# Fitting a Nanobody to a Polyhydroxyalkanoic Acid Synthase

A protein surface that mixes oily side chains with exposed backbone poses a double problem. A binder must cover the nonpolar groups while supplying hydrogen bonds to the peptide groups that it shields from water. The site considered here, on a polyhydroxyalkanoic acid synthase from Sphingomonadales, was of this kind, with methionines, leucines and a proline spread over helices and loops and bordered by lysines.

The target, possibly a single domain of the enzyme, had this sequence: MADPITMDIPHKHTRAIVRARLEEGMQKAATMLPGSTVTEHRWDGDSLHFTIVAMGQRVASRVDLFDDRVHAVVDLPPLLRLFADKIRAKLAKEGPKLLA

The starting binder was a nanobody of 125 residues: EVQLVESGGGVVQPGGSLRLSCAASGFTFSDHAMSWVRQAPGKGPEWVSSIFALIDIWLYADSVKGRFTISRDNSKNTLYLQMNSLRPEDTALYYCARDVGVGEEEIRRWLFLHSSQGTLVTVSS

Computed backbone of the complex, before any changes:
């Protein structure tokens, strides 16, 4: 079992604004993958959970919302683990833009 | 409405090459993953290749790895498939699709709902 991708992304918004931004980011991430469906989408307190299912693979994600940052955890399925460095780099580049 | 128009098919000899194009309109092309699928005579549809949106990831069916190359030009709203070292078993009607993966039922649904003509590739000596 490989370790998930983890990342902290700062923000300077209210929790309400960040919640809306995270919902937008979830949908955008799903359209990046061929044949994707978002499942298991829920908020558990200040933690957003969702799974993107694409090509028979499950990308389980959790985003924990704090007052000054979010903590993202993305568990890549075997097919996508070969691209883990590219995916981490993309999240590092696009995450701050989503929360700016 | 979503419109996808395939072109570039033709008749080639084994070992030959073709480049397929797919012109897209009616949606924000750059935000969507795109796929090529094909259907040979008398067979079910088959996923060929996919290209992710917004990240440099491409995937291929084992049957075409090393011979086919998927690419996109977001400025022209166009998806491409470069097909090299063509074989008789590559003979099929080729379609492009938005947001479609490897599932046969998923592909059938897309082809039914979107009524594209596809582009015919015939590999014959």
């Amino acid at each position: 079992m490989a370790d998930p991708i983890t990342m902290d992304i700062p923000h300077k918004h209210t929790r309400a604004i960040v919640r809306a931004r995270l919902e937008e980011g979830m949908q955008k991430a799903a359209t990046m993958l061929p044949g994707s469906t978002v499942t298991e989408h829920r908020w558990d307190g200040d933690s957003l959970h969702f799974t993107i299912v694409a090509m028979g693979q499950r990308v389980a994600s959790r985003v924990d919302l704090f007052d000054d940052r979010v903590h993202a955890v993305v568990d890549l399925p075997p097919l996508l683990r070969l691209f883990a460095d590219k995916i981490r780099a993309k999240l590092a580049k696009e995450g701050p833009k989503l929360l700016a | 409405e979503v419109q996808l128009v395939e072109s570039g098919g033709g008749v080639v000899q084994p070992g030959g090459s073709l480049r397929l194009s797919c012109a897209a309109s009616g949606f924000t092309f750059s935000d969507h993953a795109m796929s090529w699928v094909r259907q040979a005579p008398g067979k079910g549809p088959e996923w060929v290749s996919s290209i992710f949106a917004l990240i440099d990831i491409w995937l291929y069916a084992d049957s075409v790895k090393g011979r086919f190359t998927i690419s996109r030009d977001n400025s022209k709203n166009t998806l491409y498939l470069q097909m090299n070292s063509l074989r008789p078993e590559d003979t099929a009607l080729y379609y492009c699709a938005r947001d479609v993966g490897v599932g046969e039922e998923e592909i059938r649904r897309w082809l039914f709902l979107h009524s594209s003509q596809g582009t015919l590739v015939t590999v014959s000596s």

All structures and outcomes below were predicted by computer rather than measured, and real binding may differ. Each design was compared with the parent, meaning the best design up to that point. Residues are numbered sequentially along each chain, without an antibody numbering scheme, and all substitutions are in the binder, whose three recognition loops are called CDR1, CDR2 and CDR3.

## 1. Ala33Ser

For the Ala33Ser variant, predicted affinity fell relative to the parent. Binder Ala33, in CDR1, had formed a backbone hydrogen bond with target Thr31 and rested against target Leu33 and Pro34. With serine, no reliable complex emerged. Its hydroxyl was probably a poor match for these nonpolar neighbours, and alanine was kept.

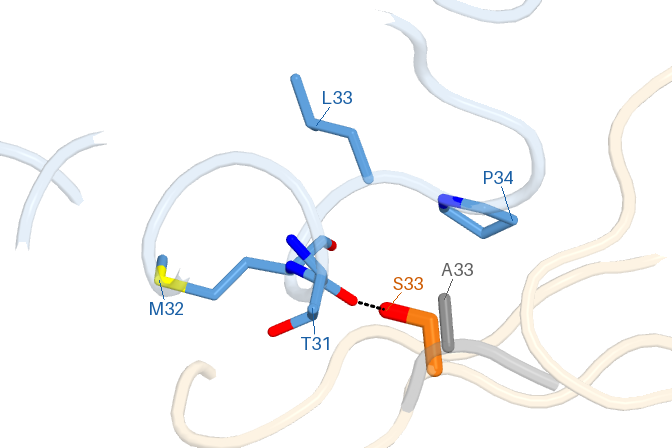
Ala33Ser is shown with the old side chain in gray, the new one in orange, and target Thr31, Met32, Leu33 and Pro34 in blue. In every panel, a dashed line is a polar contact in that particular model; the text counts only contacts that most of the models share.

## 2. Trp58Ala

Trp58Ala counted as a predicted winner for binding. The CDR2 tryptophan had only grazed target Phe83 and Lys86, and alanine made no consistent contact. Elsewhere, binder His32 gained packing against target Thr31, as did binder Leu54 against target Lys90, while binder Phe52, Ile57 and Leu59 lost contact with target Met32, Ile87 and Leu79, respectively. Removing a bulky, little-used ring may have let the loop settle, although this mixed exchange does not clearly explain the gain. The design became the parent.

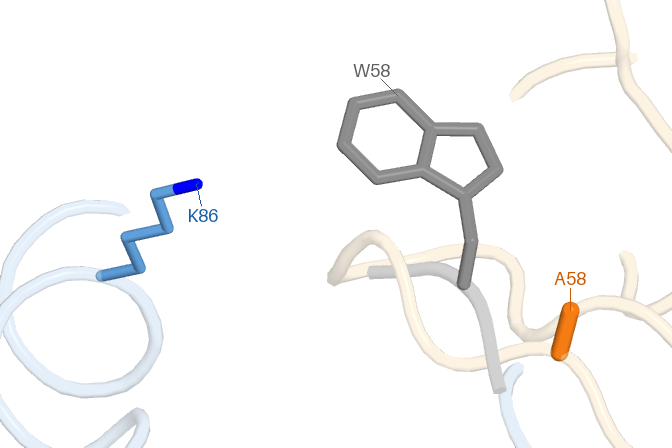
Trp58Ala is shown beside target Lys86.

## 3. Ala53Glu, Leu59Asn and Val102Leu

Given Ala53Glu, Leu59Asn and Val102Leu, the nanobody was expected to bind far worse. In the parent, Ala53 lay against target Met32 and shared a backbone hydrogen bond with it, while binder Leu59 and Val102 touched target Met55. The variant could not be placed with confidence. A carboxylate crowded against methionine was a plausible cause, but the three effects were not separated. The parent was retained.

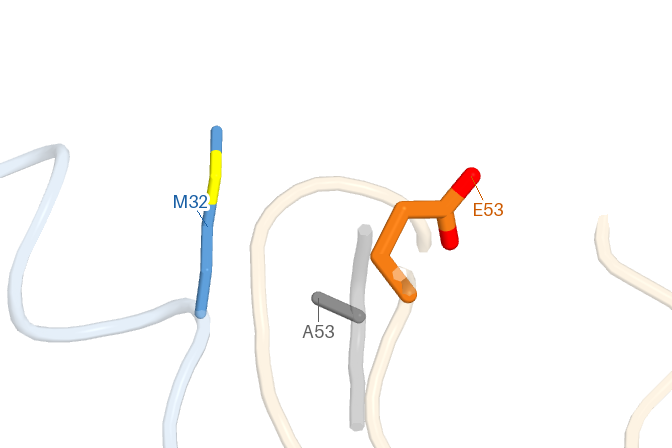
Ala53Glu is shown near target Met32, with the variant laid onto the parent's pose.

## 4. Ser35Thr, Asp99Ala and Gly101Glu

With Ser35Thr, Asp99Ala and Gly101Glu swapped in, the design ended up a far weaker binder in the model. Binder Ser35 had brushed target Pro34, and binder Gly101 had lain at the edge of target Pro34, Gly35 and Met55. Asp99, in CDR3, had made a backbone hydrogen bond with target Gly35. All three substitutions thus bordered the same target loop. No dependable binding geometry remained, and none was carried forward.

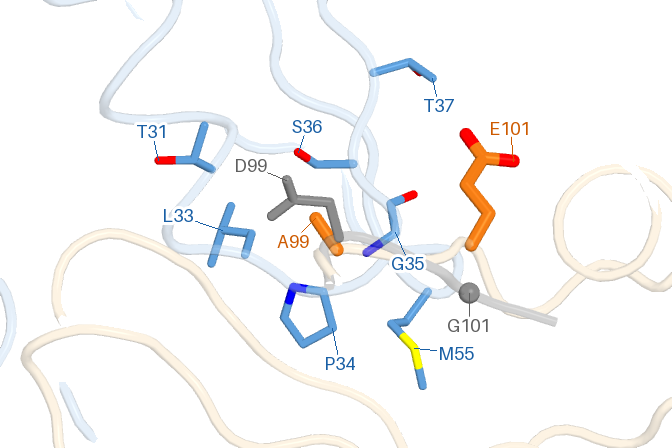
Asp99Ala and Gly101Glu are shown with target Thr31, Met55 and the stretch from Leu33 to Thr37.

## 5. Asp99Ala

The computed outcome for Asp99Ala alone was a large loss against the parent. Again there was no credible complex, so this substitution could have sufficed to spoil design 4. The contacts did not explain why, because the bond to target Gly35 used backbone atoms that alanine also has. The aspartate side chain may have helped to shape CDR3, and it was kept.

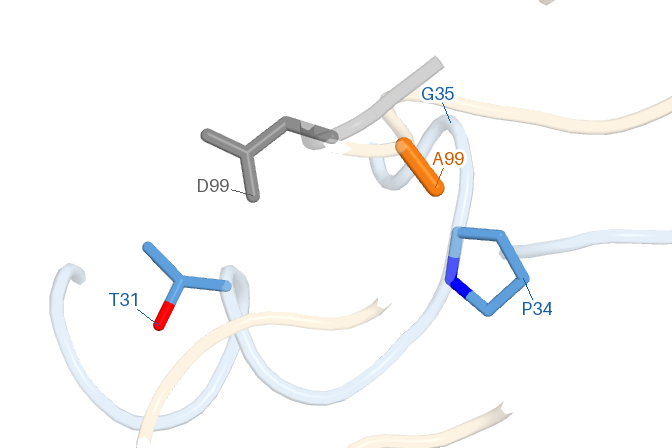
Asp99Ala is overlaid on the parent's pose near target Thr31, Pro34 and Gly35.

## 6. Ser50Arg

For Ser50Arg, predicted affinity dropped steeply. Binder Ser50, at the base of CDR2, had fitted against the ring of target Pro34, whereas the arginine variant found no convincing position on the target. A space suited to serine probably could not hold so long and charged a side chain. The parent stood.

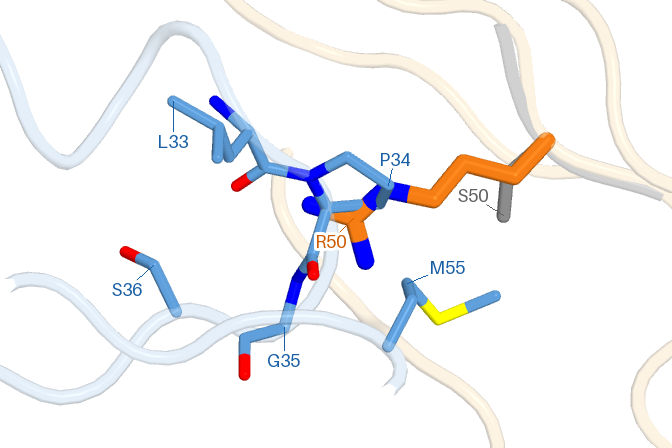
Ser50Arg is overlaid on the parent's pose beside target Leu33, Pro34, Gly35, Ser36 and Met55.

## 7. Phe52Tyr

Phe52Tyr was a winner for modelled binding. Like phenylalanine, this CDR2 tyrosine covered target Leu33, Pro34 and Leu80. Binder Asp31 gained a salt bridge to target Lys90 and binder Ile57 reached target Leu79, while packing lapsed between binder Ile55 and target Ile87 and between binder Val102 and target Met55. No hydrogen bond from the new hydroxyl to the target was evident, so the benefit may have come from a small adjustment of the interface. Tyr52 joined Ala58 in the new parent.

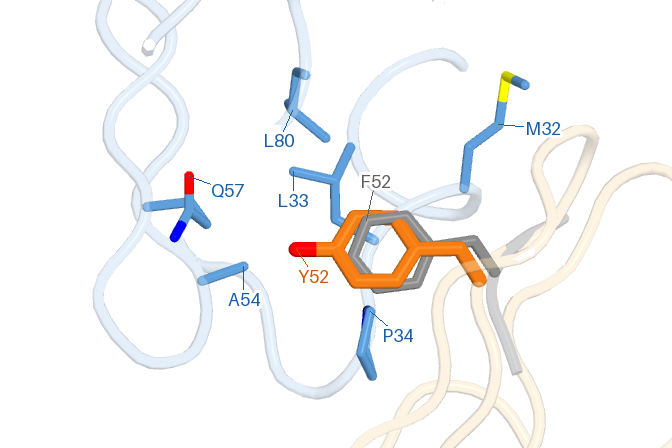
Phe52Tyr is shown among target Met32, Leu33, Pro34, Ala54, Gln57 and Leu80.

## 8. Leu54Gly

With Leu54Gly, the nanobody was predicted to bind less well. In CDR2, leucine had spanned target Met32, Ile87 and Lys90, whereas glycine scarcely reached Met32. A new salt bridge joined binder Asp56 to target Lys86, but the salt bridge and packing gained in design 7 disappeared. Glycine probably both uncovered nonpolar surface and loosened the loop. Leucine stayed.

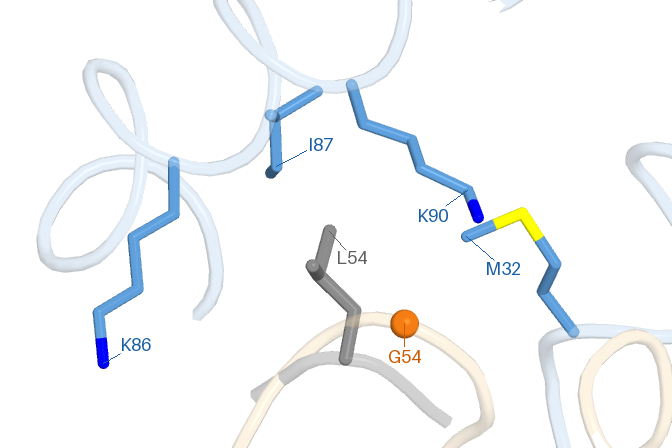
Leu54Gly is shown with target Met32, Lys86, Ile87 and Lys90.

## 9. Ala33Ser, Tyr52Phe and Ile55Leu

Introducing Ala33Ser, Tyr52Phe and Ile55Leu produced a much weaker predicted binder. Binder Ala33 and Tyr52 had both contacted target Leu33 and Pro34, and binder Ile55 had leaned on target Phe83. The variant's placement was uncertain. It repeated an unfavorable substitution and reversed a favorable one, so nothing could be concluded about Ile55Leu itself. All three were set aside.

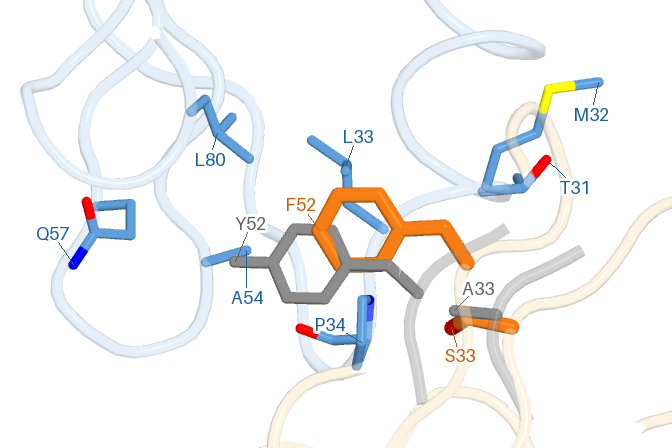
Tyr52Phe and Ala33Ser are shown with target residues including Thr31, Leu33, Pro34 and Leu80.

## 10. Ile57Arg

The predicted result of Ile57Arg, relative to the parent, was a heavy loss. This CDR2 isoleucine had nestled against target Leu79 and Phe83, and with arginine no well-defined complex formed. Neither target side chain could neutralize a positive charge, which suggested that the patch preferred a hydrocarbon partner. Isoleucine was retained.

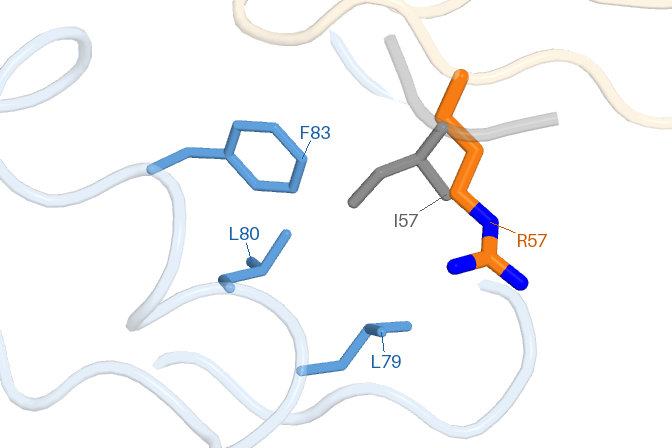
Ile57Arg is shown beside target Leu79, Leu80 and Phe83.

## 11. Ala33Gly

For Ala33Gly, computed affinity fell sharply. The binder shifted, leaving glycine in faint contact with target Met55 instead of alanine's partners, target Thr31, Leu33 and Pro34. Binder Asp31 and His32 also let go of target Thr31, and the salt bridge to target Lys90 broke. New contacts from binder Tyr52 to target Met55 and from binder Asp56 to target Lys86 did not compensate. Taken with design 1, this suggested that a plain methyl group helped to seat CDR1, and alanine remained.

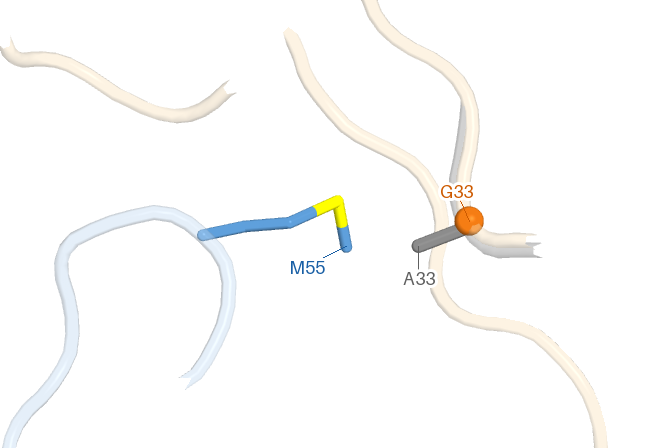
Ala33Gly is shown near target Met55, with the parent laid onto the variant's pose.

## 12. Ala53Met, Asp56Leu and Asp99Leu

The combination of Ala53Met, Asp56Leu and Asp99Leu was a predicted loser by a wide margin. Binder Ala53 and Asp99 had bonded to the backbones of target Met32 and Gly35, respectively, while binder Asp56 had only skimmed target Phe83. The more hydrophobic variant gave no trustworthy complex and was dropped. Design 5 made the loss of Asp99 a likely contributor, though the others could also have done harm.

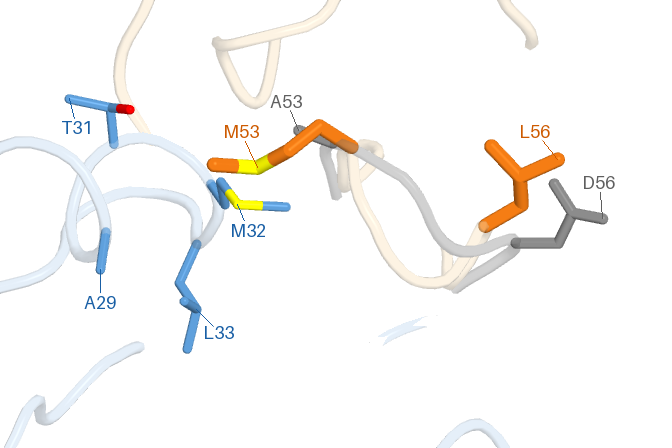
Ala53Met and Asp56Leu are overlaid on the parent's pose with target Ala29, Thr31, Met32 and Leu33.

## 13. Tyr52Leu

Given Tyr52Leu, the binder was expected to hold the target far less tightly. Leucine still touched target Leu33 and Pro34 but no longer reached target Leu80, and binder Ile57 parted from target Leu79. Hydrophobicity alone seemed insufficient, perhaps because a broad, flat ring was needed to span the target's loop and helix. Tyrosine was kept.

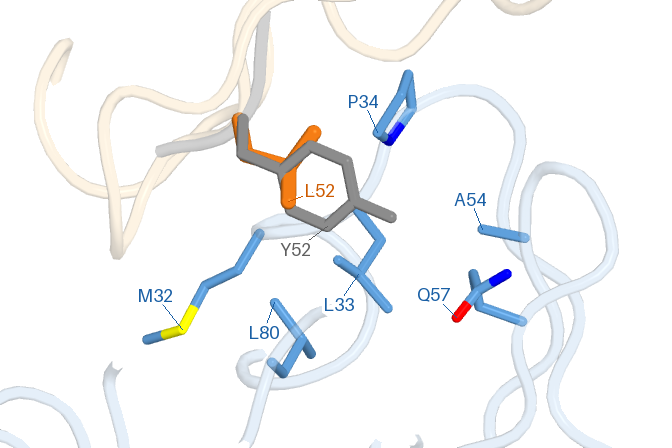
Tyr52Leu is shown among target Met32, Leu33, Pro34, Ala54, Gln57 and Leu80.

## 14. His32Tyr, Ala33Ser and Val100Phe

Swapping in His32Tyr, Ala33Ser and Val100Phe left a far weaker binder by prediction. Binder His32 and Ala33 had engaged target Thr31, and binder Val100 had lain lightly against target Pro34 and Gly35. The model could not settle on a bound arrangement. Ala33Ser was unfavorable alone, and the larger aromatic side chains may have added crowding, but their shares were unknown. The parent was unchanged.

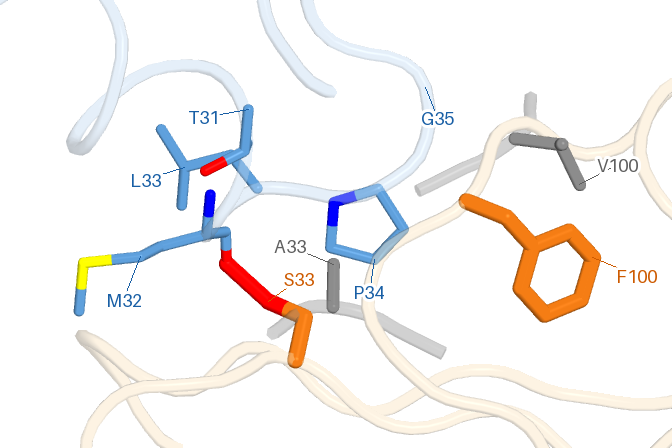
Ala33Ser and Val100Phe are shown along the target segment from Thr31 to Gly35.

## 15. Tyr52Ile

Against the parent, the modelled outcome for Tyr52Ile was a large loss. Isoleucine kept target Leu33 but gave up target Pro34 and Leu80. Binder Ile55 traded target Phe83 for Ile87 and Lys90, binder Leu54 left target Ile87, and binder Asp31 lost its salt bridge. A second branched aliphatic residue had fallen short, strengthening the case for an aromatic ring, and tyrosine stayed.

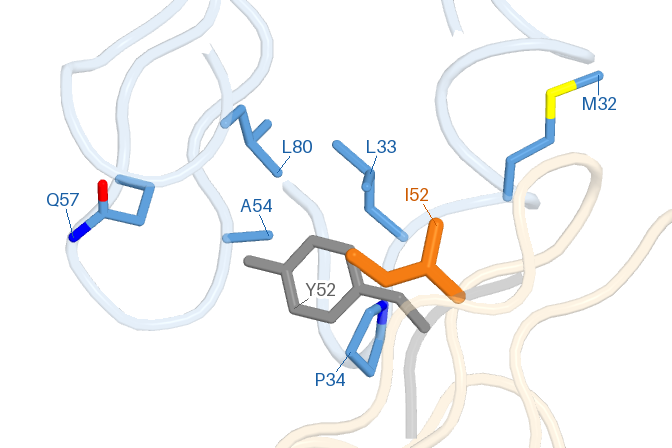
Tyr52Ile is shown with target Met32, Leu33, Pro34, Ala54, Gln57 and Leu80.

## 16. Val102Thr

For Val102Thr, predicted affinity stayed about level. Valine and threonine have similar shapes, and at this CDR3 position each made only glancing contact with target Met55. The backbone hydrogen bond from binder Asp99 to target Gly35 vanished without evident cost, a further hint that Asp99 mattered for another reason. The substitution was not carried forward.

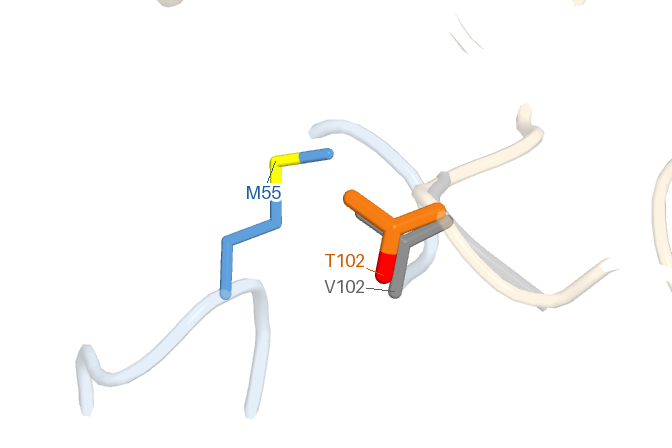
Val102Thr is shown beside target Met55.

## 17. Tyr52Trp, Ala53Ser and Leu59Asn

Together, Tyr52Trp, Ala53Ser and Leu59Asn made a predicted winner. Tryptophan preserved the packing against target Leu33, Pro34 and Leu80 and extended it to target Met55 and Gln57. Binder Ser53 kept alanine's backbone hydrogen bond and packing with target Met32, and binder Asn59 still lay against target Met55.

Nearby, binder Leu54 gained a backbone hydrogen bond with target Met32 and contact with target Leu33, and binder Ile55 regained target Ile87. Target Lys90 lost its links to binder Asp31 and Leu54, and target Leu79 its contact with binder Ile57. The wider reach of the indole ring was a reasonable explanation for the gain, but none of the three substitutions was tested alone. All were kept.

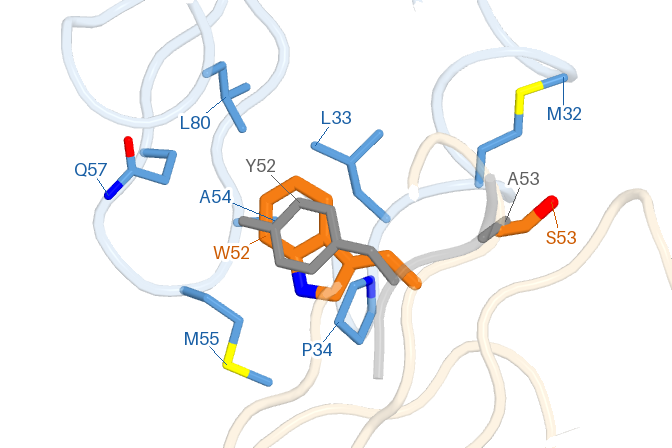
Tyr52Trp and Ala53Ser are shown among target Met32, Leu33, Pro34, Ala54, Met55, Gln57 and Leu80.

## The resulting binder

Design 17 ranked best overall and was predicted to bind far better than the start, with a confidently modelled interface. It differed from the start by Phe52Trp, Ala53Ser, Trp58Ala and Leu59Asn.

Its sequence was: EVQLVESGGGVVQPGGSLRLSCAASGFTFSDHAMSWVRQAPGKGPEWVSSIWSLIDIANYADSVKGRFTISRDNSKNTLYLQMNSLRPEDTALYYCARDVGVGEEEIRRWLFLHSSQGTLVTVSS

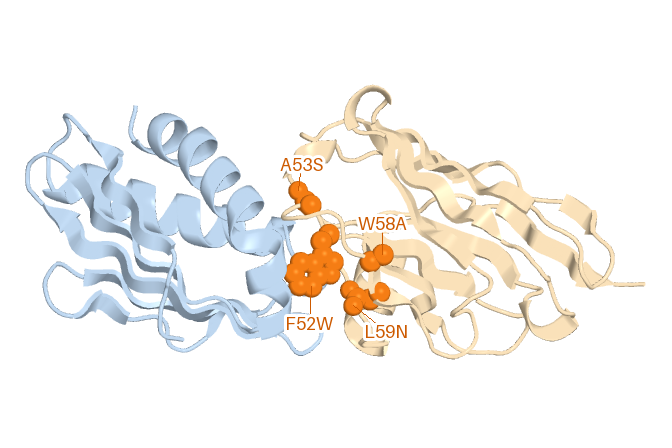
The whole final complex is shown with the target in pale blue, the binder in pale orange, and the side chains that differ from the start as orange spheres.

## What the target asks of a binder

The predictions favored a close fit around the target segment from Thr31 to Gly35, with backbone hydrogen bonds from binder positions 33, 53, 54 and 99. Beside target Pro34, they favored alanine at binder position 33 over serine or glycine, and a small serine at 50 over arginine. Binder position 52 called for an aromatic ring able to reach target Leu80. Tyrosine outranked phenylalanine, and the best design paired tryptophan with a small serine at 53 and asparagine at 59.

Hydrophobic side chains at binder positions 54, 55 and 57 covered target Met32, Phe83 and Ile87, while binder Trp47, Trp52, Asn59 and Val102 gathered around target Met55. At the rim, binder Asp31 finished in a salt bridge with target Lys28, although salt bridges appeared in both better and worse designs. Alanine was preferred to tryptophan at binder position 58, and position 102 accepted valine or threonine.

The predictions argued against arginine facing the nonpolar patches, leucine or isoleucine at binder position 52, and glycine at 54. They also favored leaving binder Asp99 in place, even though its hydrogen bond to the target used only the backbone.